Editing a minibinder against the sulfur carrier protein ThiS

The target was the sulfur carrier protein ThiS from Bacillales: MELIINGEKIRIPADESTVTGLLQHFNLHQKVVIVELNDEILAKESLSETLLSNGDKVEIVHFVGGG

The starting design was a 90-residue minibinder: DNNPLAVSRKAKIRILQKLLAIIIKYAEAAGMSEFPEFVKTFKKLMKLASKKGFKKPKEIDFKKFSNSELDDLLEILALMFIELVDVLSQ

Predicted complex (target, then binder):
């Protein structure tokens, strides 16, 4: 599928259809992150339940702190 | 290194505005004044804001901050948001 991630068009494997799957794709699943999906800030508990579709706009802010 | 996950200044400001709006809307009802780490982080926010002349959270204009200051604010507001959501989910 194709997403707009941090302002860039990026193709992601179709089997990574959740926001958590997207974070795993970028090796961010163990990091503190803020995710905005289509202009909505997502709660941490929603990331594994939230499905992605072609053309979704995602902003990922990750923090290096502690690491 | 090329980092495809770089966040633009415009996006940083937009996310900060949304995080702050959520915090203002829900923090009082959630009783966040009873949580020492939240209060400590809130004081950090207002210390940075006061250097720009902002006296209340609603007055903060993130366009007045440098990129490095926006990164500090993102970390501060992200922590406040995470703590708020943890309390609301209990």
């Amino acid at each position: 599928m194709e997403l707009i991630i941090n302002g860039e068009k990026i193709r992601i494997p179709a089997d990574e259809s959740t926001v958590t799957g997207l974070l795993q794709h970028f090796n961010l699943h163990q990091k503190v992150v803020i995710v905005e999906l289509n202009d909505e800030i997502l709660a941490k508990e929603s990331l594994s339940e939230t499905l992605l579709s072609n053309g979704d706009k995602v902003e990922i802010v990750h923090f290096v702190g502690g690491g | 290194d090329n980092n495809p996950l770089a966040v633009s200044r415009k996006a940083k400001i937009r996310i900060l505005q949304k995080l702050l709006a959520i915090i203002i809307k829900y923090a009082e009802a959630a009783g966040m004044s009873e949580f020492p780490e939240f209060v400590k982080t809130f004081k950090k926010l207002m210390k940075l804001a006061s250097k720009k002349g902002f006296k209340k959270p609603k007055e903060i204009d993130f366009k007045k901050f440098s990129n490095s200051e926006l990164d500090d604010l993102l970390e501060i507001l992200a922590l406040m948001f995470i703590e708020l959501v943890d309390v609301l989910s209990q």

All structures and binding outcomes here were computed predictions, and none was checked by experiment.

Trial 1 made the edit A78→K in the binder's third helix, where alanine had rested against the target's I34 and F63. The edit was predicted to give a far looser binder than the current lead, the starting design. The variant could not be placed reliably on the target, probably because a charged side chain suited this hydrophobic patch poorly.

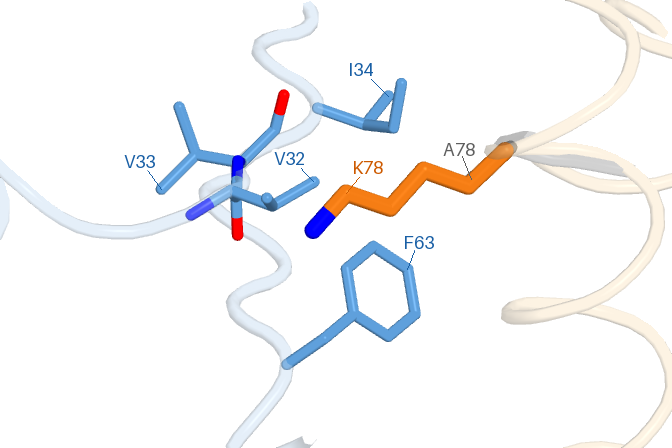
A78→K laid onto the earlier design's pose, with the old side chain gray, the new one orange, and target V32, V33, I34 and F63 blue. The close-ups each come from a single predicted structure, whose polar contacts are dashed; the text follows the consensus of the predictions, so the two can differ.

Trial 2 combined A6→L, at a loop residue that had grazed the target's N6, with F81→N, at a third-helix ring that had lain against the target's I34 and I41. Applied to the current lead, the pair strongly disfavored predicted binding. No dependable complex emerged. Losing the ring's nonpolar contact was a plausible cause, though the edits were not separated.

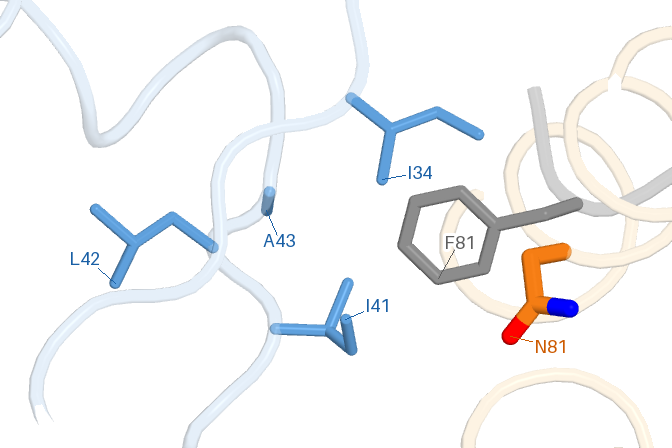
F81→N beside target I34 and I41.

Trial 3 tried L19→E in the first helix, where leucine had only brushed the target's I41. With this edit, the complex was expected to be much less stable. Its arrangement was uncertain, but the glutamate may have put a charge too near the target's hydrophobic surface or disturbed the binder's own packing.

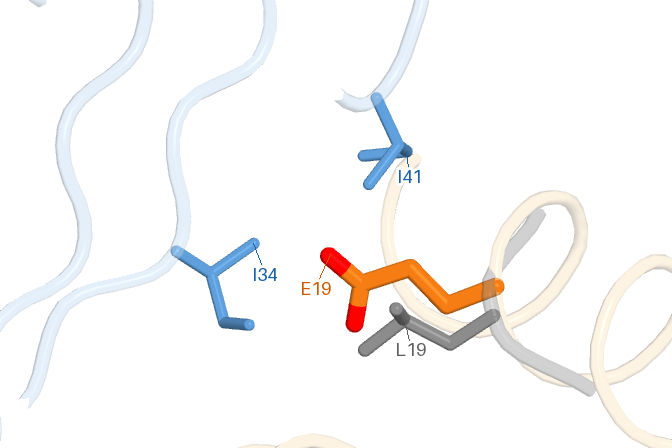
L19→E laid onto the earlier pose, near target I34 and I41.

Trial 4 made F81→S alone, removing the ring that had covered the target's I34 and I41. The mutant was predicted to bind far less avidly than the current lead. Serine made no lasting contact. The binder's L5 gained contact with target I60, but its I15 left target E59 and its K18 lost the salt bridge to target D39. The ring therefore seemed to help seat the wider interface.

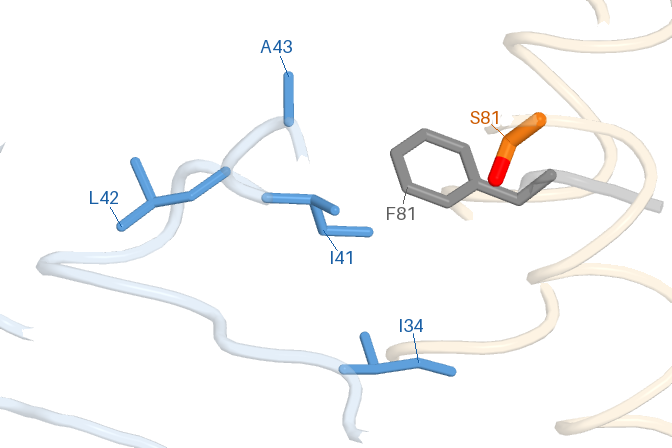
F81→S with target I34, I41, L42 and A43.

Trial 5 paired K18→I with D86→N. In the first helix, K18 had formed salt bridges with the target's E36 and D39, hydrogen-bonded to that D39's backbone and leaned on target I41; D86, in the third helix, had no regular partner. The pair made for a far looser binder in the prediction. No clear binding mode remained. Isoleucine could not supply lysine's polar bonds, which may have contributed.

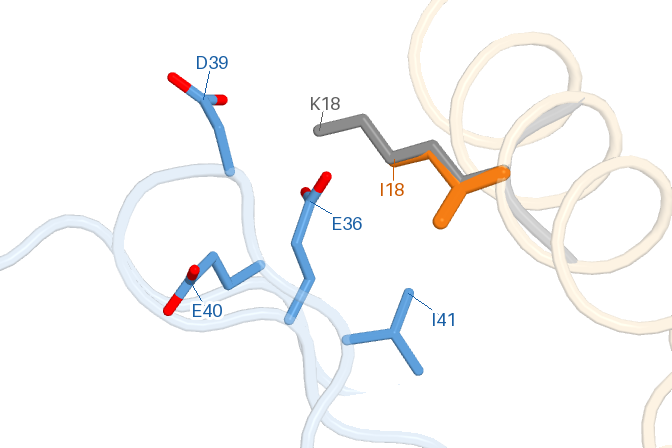
K18→I laid onto the earlier pose, facing target E36, D39 and I41.

Trial 6 joined I22→L, at a first-helix residue lying on the target's I41, with D86→Q, at the unpartnered aspartate. Together they disfavored computed binding. L22 only skimmed target I41, and Q86 only skimmed target E45. The binder's L5 gained contact with target I5 but lost its backbone hydrogen bond to target N6. Leucine's different branching may have fitted less well, though neither edit was isolated.

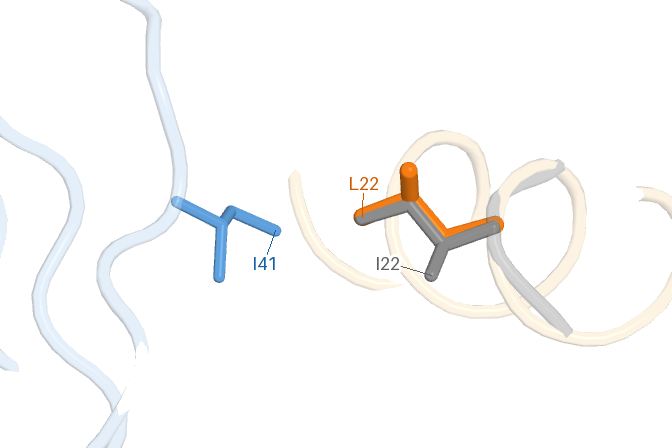
I22→L next to target I41.

Trial 7 introduced A6→R, where alanine had lightly touched the target's N6. Once the binder acquired it, the modelled complex was more stable, and this variant became the current lead. Arginine also just grazed target N6, so its contacts did not explain the gain.

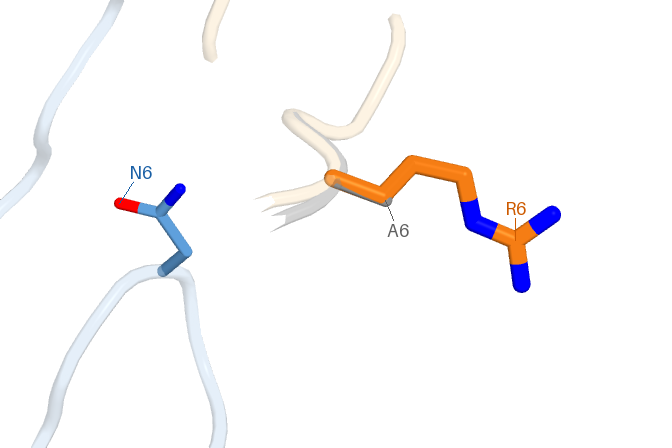
A6→R beside target N6.

Trial 8 combined I15→K and K18→T in the first helix. I15 had pressed against the target's E59, while K18 in the current lead engaged the target's E36, I41 and D39 backbone. The double mutant was expected to bind far less avidly. It had no trustworthy placement. Threonine was probably too short to replace lysine, and it lacked the charge, but losing the isoleucine could also have mattered.

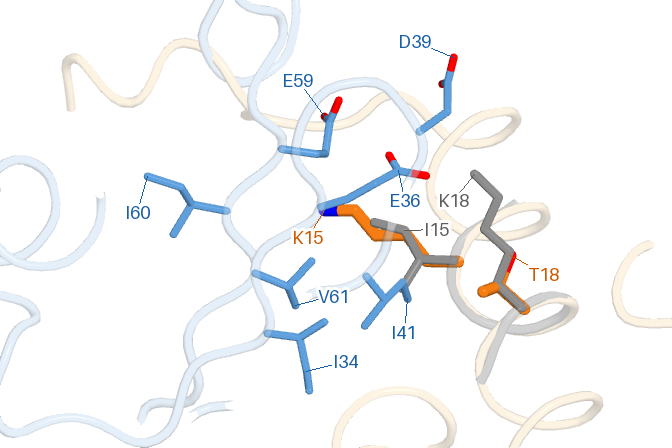
K18→T and I15→K laid onto the earlier pose, among target E36, D39, I41 and E59.

Trial 9 made D86→E, where the current lead's aspartate sat close to the like charge of the target's E45. The predicted binding was neither tighter nor looser, and the edit was not kept. Glutamate found no consistent partner, suggesting that the nearby acids had cost little.

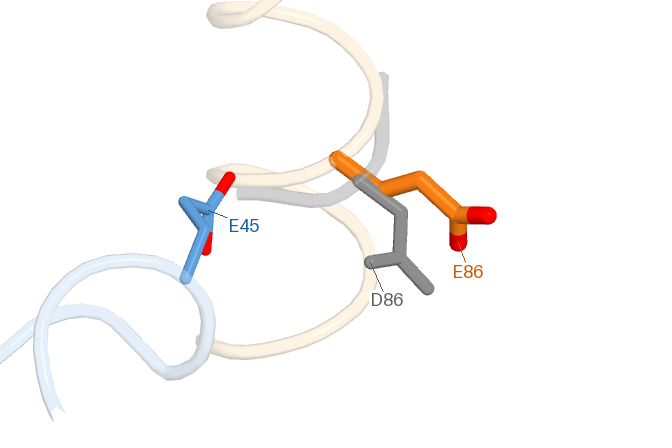
D86→E near target E45.

Trial 10 tested K18→L alone, replacing the lysine that had reached the target's E36, D39 and I41. Applied to the current lead, it heavily disfavored modelled binding. No convincing complex was found. Leucine offered a nonpolar chain without the charged tip, so the salt bridge and hydrogen bond were probably central to this position's role.

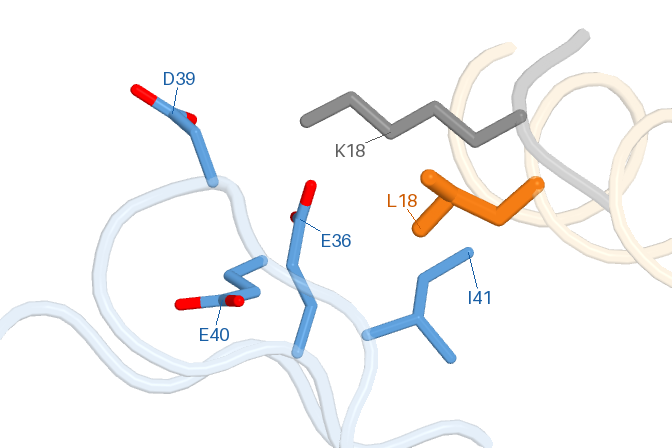
K18→L opposite target E36, D39 and I41.

Trial 11 introduced A11→I, at a first-helix alanine tucked against the target's E59. With isoleucine there, the complex was predicted to be far less stable. The binder's position became uncertain, perhaps because a branched side chain could not fit where a methyl group had.

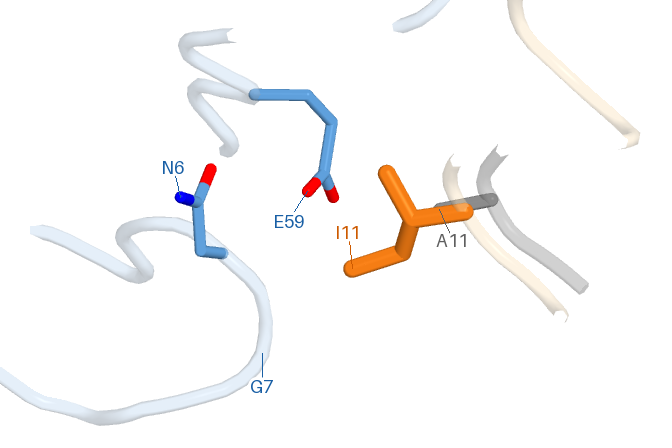
A11→I with target N6, G7 and E59.

Trial 12 paired F81→M with S89→H in the third helix. The ring had covered the target's I34 and I41, and the serine had hydrogen-bonded to target E45. This mutant was computed to bind much less avidly than the current lead. No reliable structure was available to show whether flexible methionine failed to replace the ring, histidine disrupted the hydrogen bond, or both.

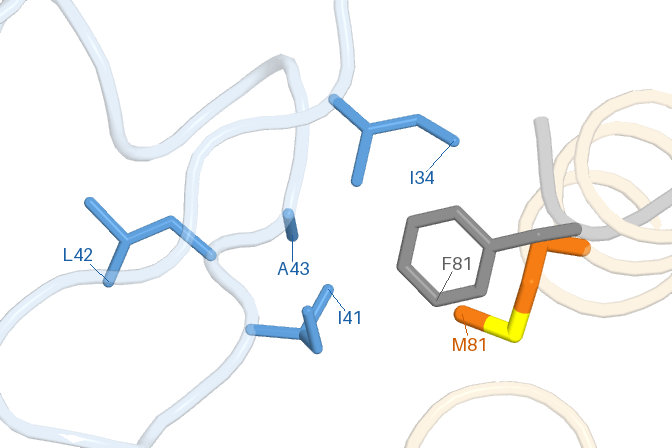
F81→M beside target I34 and I41.

Trial 13 made I15→T, where isoleucine had lain against the target's E59. The edit was predicted to loosen binding greatly. The variant had no well-defined place on the target. Threonine kept the branching but was smaller and more polar, which suggested a need for hydrophobic bulk.

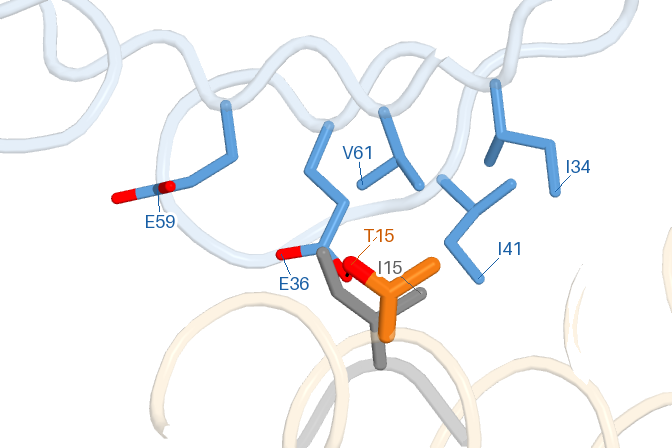
I15→T among target I34, E36, I41, E59 and V61.

Trial 14 combined E75→F and A78→F in the third helix. Both old residues had touched the target's F63, and A78 also met target I34. The pair disfavored predicted binding relative to the current lead. F75 stayed on target F63 and F78 spread over target V32, V33, I34 and F63, but the binder's F81 lost target I34. The added bulk may have bought new contacts at the expense of a more valuable one.

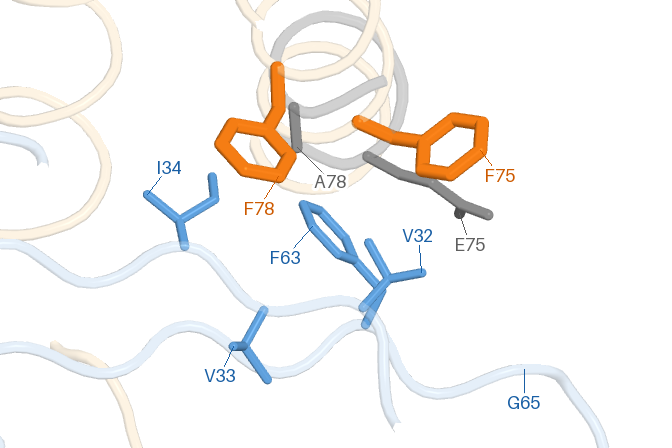
A78→F and E75→F with target V32, V33, I34 and F63.

Trial 15 tried L19→F, at a leucine that in the current lead rested on the target's I41. With the ring in place, the complex was expected to be much less stable. No credible arrangement emerged. Since glutamate had also fared badly here, the site seemed to need a side chain both nonpolar and moderate in size.

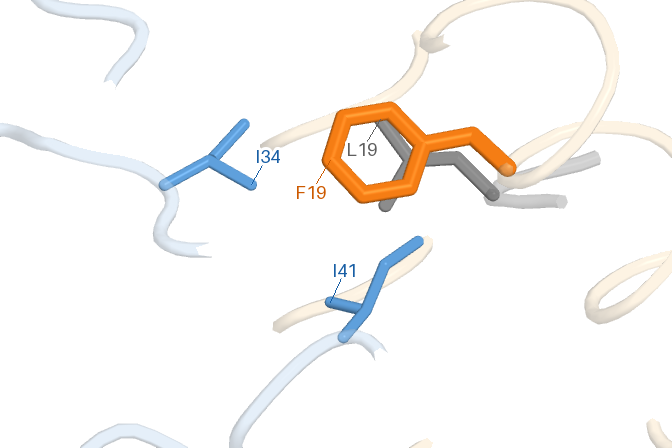
L19→F near target I34 and I41.

Trial 16 made R6→K, where arginine had only brushed the target's N6. The mutant was predicted to bind about as avidly as the current lead, so arginine stayed. K6 made a backbone hydrogen bond to target N6 without evident benefit, and either long, positive side chain appeared to serve.

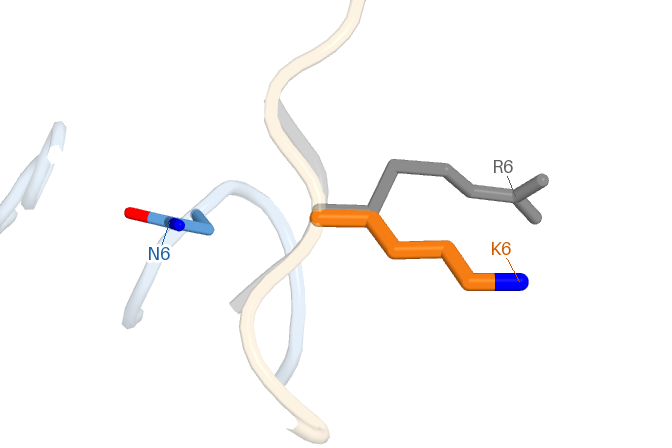
R6→K beside target N6.

Trial 17 joined R6→S with K18→L, changing the arginine near the target's N6 and the lysine that held target E36, D39 and I41. The result was a far looser predicted binder. It could not be positioned with confidence. K18→L had caused a large loss by itself, so little could be learned about the serine.

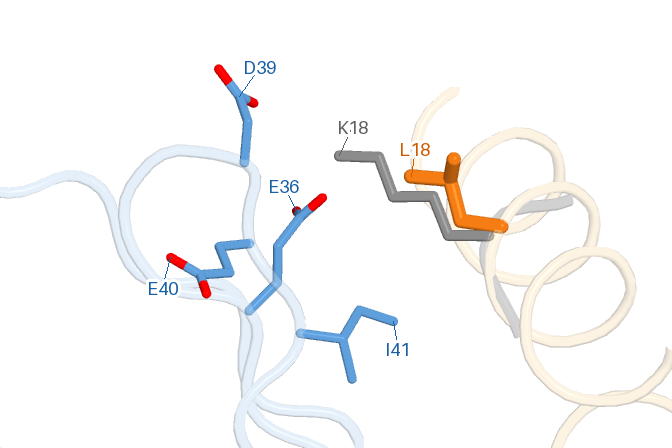
K18→L laid onto the earlier pose, with target E36, D39, E40 and I41.

Trial 18 combined V7→L, at a loop residue against the target's V61, with A29→G, at a first-helix residue without a regular target contact. Applied to the current lead, they strongly disfavored computed binding. L7 still met target V61, and the binder's I15 and K18 gained packing against target V61 and D39, respectively. However, its A11 and I15 left target E59, and its L74 left target F63. The larger leucine may have shifted the binder, or glycine may have weakened the helix.

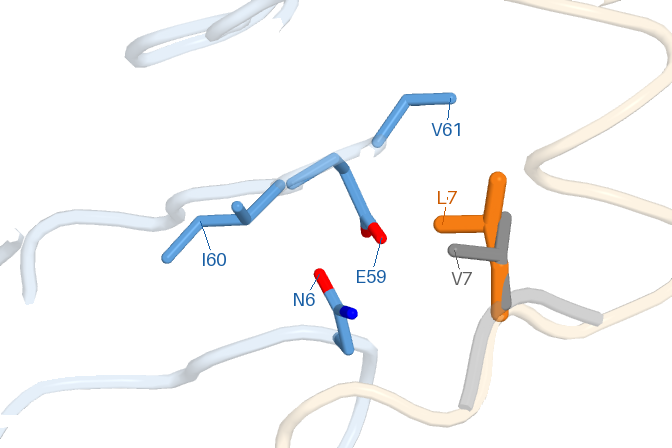
V7→L with target N6, E59, I60 and V61.

Trial 19 paired D1→S, at the binder's amino terminus, with L79→Y, in its third helix; neither old residue had kept contact with the target. With both edits, the complex was predicted to be more stable, and this variant became the current lead. S1 remained unengaged, while Y79 reached the target's V32. Tyrosine plausibly extended the hydrophobic interface, although the edits were not tested separately.

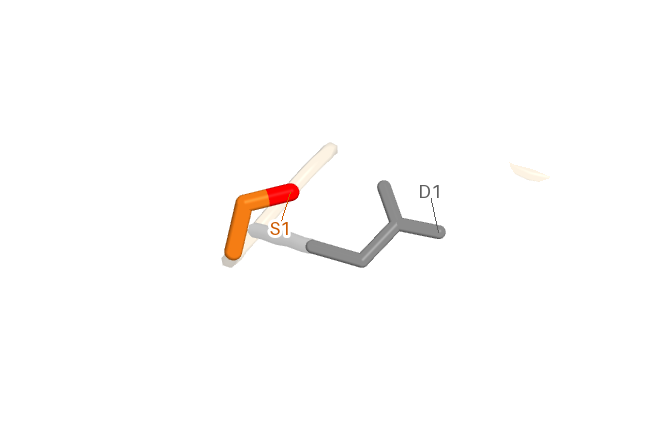
D1→S, with no target residue close enough to be drawn.

The best design overall carried D1→S, A6→R and L79→Y. Its interface was modelled with confidence, and it was predicted to bind far better than the starting design.

Its sequence was: SNNPLRVSRKAKIRILQKLLAIIIKYAEAAGMSEFPEFVKTFKKLMKLASKKGFKKPKEIDFKKFSNSELDDLLEILAYMFIELVDVLSQ

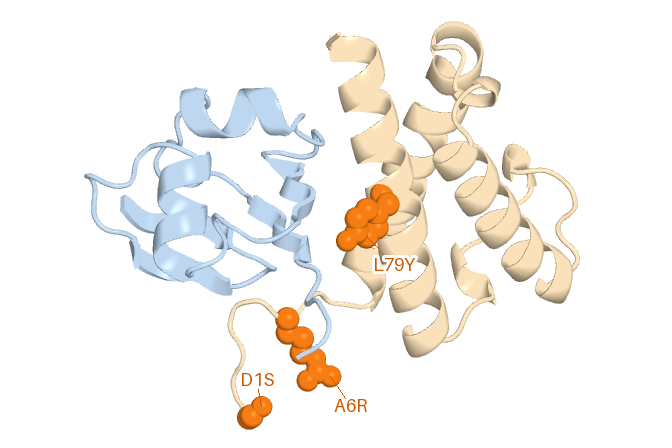
The whole final complex, with the target pale blue, the binder pale orange, and side chains that differ from the start as orange spheres.

Taken together, the predictions favored a binder that met the target's acidic residues with positive charge and its hydrophobic surface with closely fitted side chains. On the binder's first helix, that meant lysine at 18, facing target E36 and D39. The binder's R14 also bridged to target E36 and E59, though it was never edited. Around them, the predictions favored a small alanine at 11, isoleucine at 15, leucine at 19 and, less certainly, isoleucine at 22.

On the binder's third helix, they favored phenylalanine at 81 over target I34 and I41, and a small nonpolar residue at 78 against target I34 and F63. Tyrosine at 79 was favored in company with serine at 1, and either acid served at 86. In the binder's opening loop, arginine or lysine suited position 6, between L5, which lay on target F26 and L28, and V7, which lay on target V61. The predictions argued against removing the charge at binder position 18, putting polar or charged residues at 15, 19, 78 or 81, and adding bulk at 11, 19 and perhaps 7 and 78.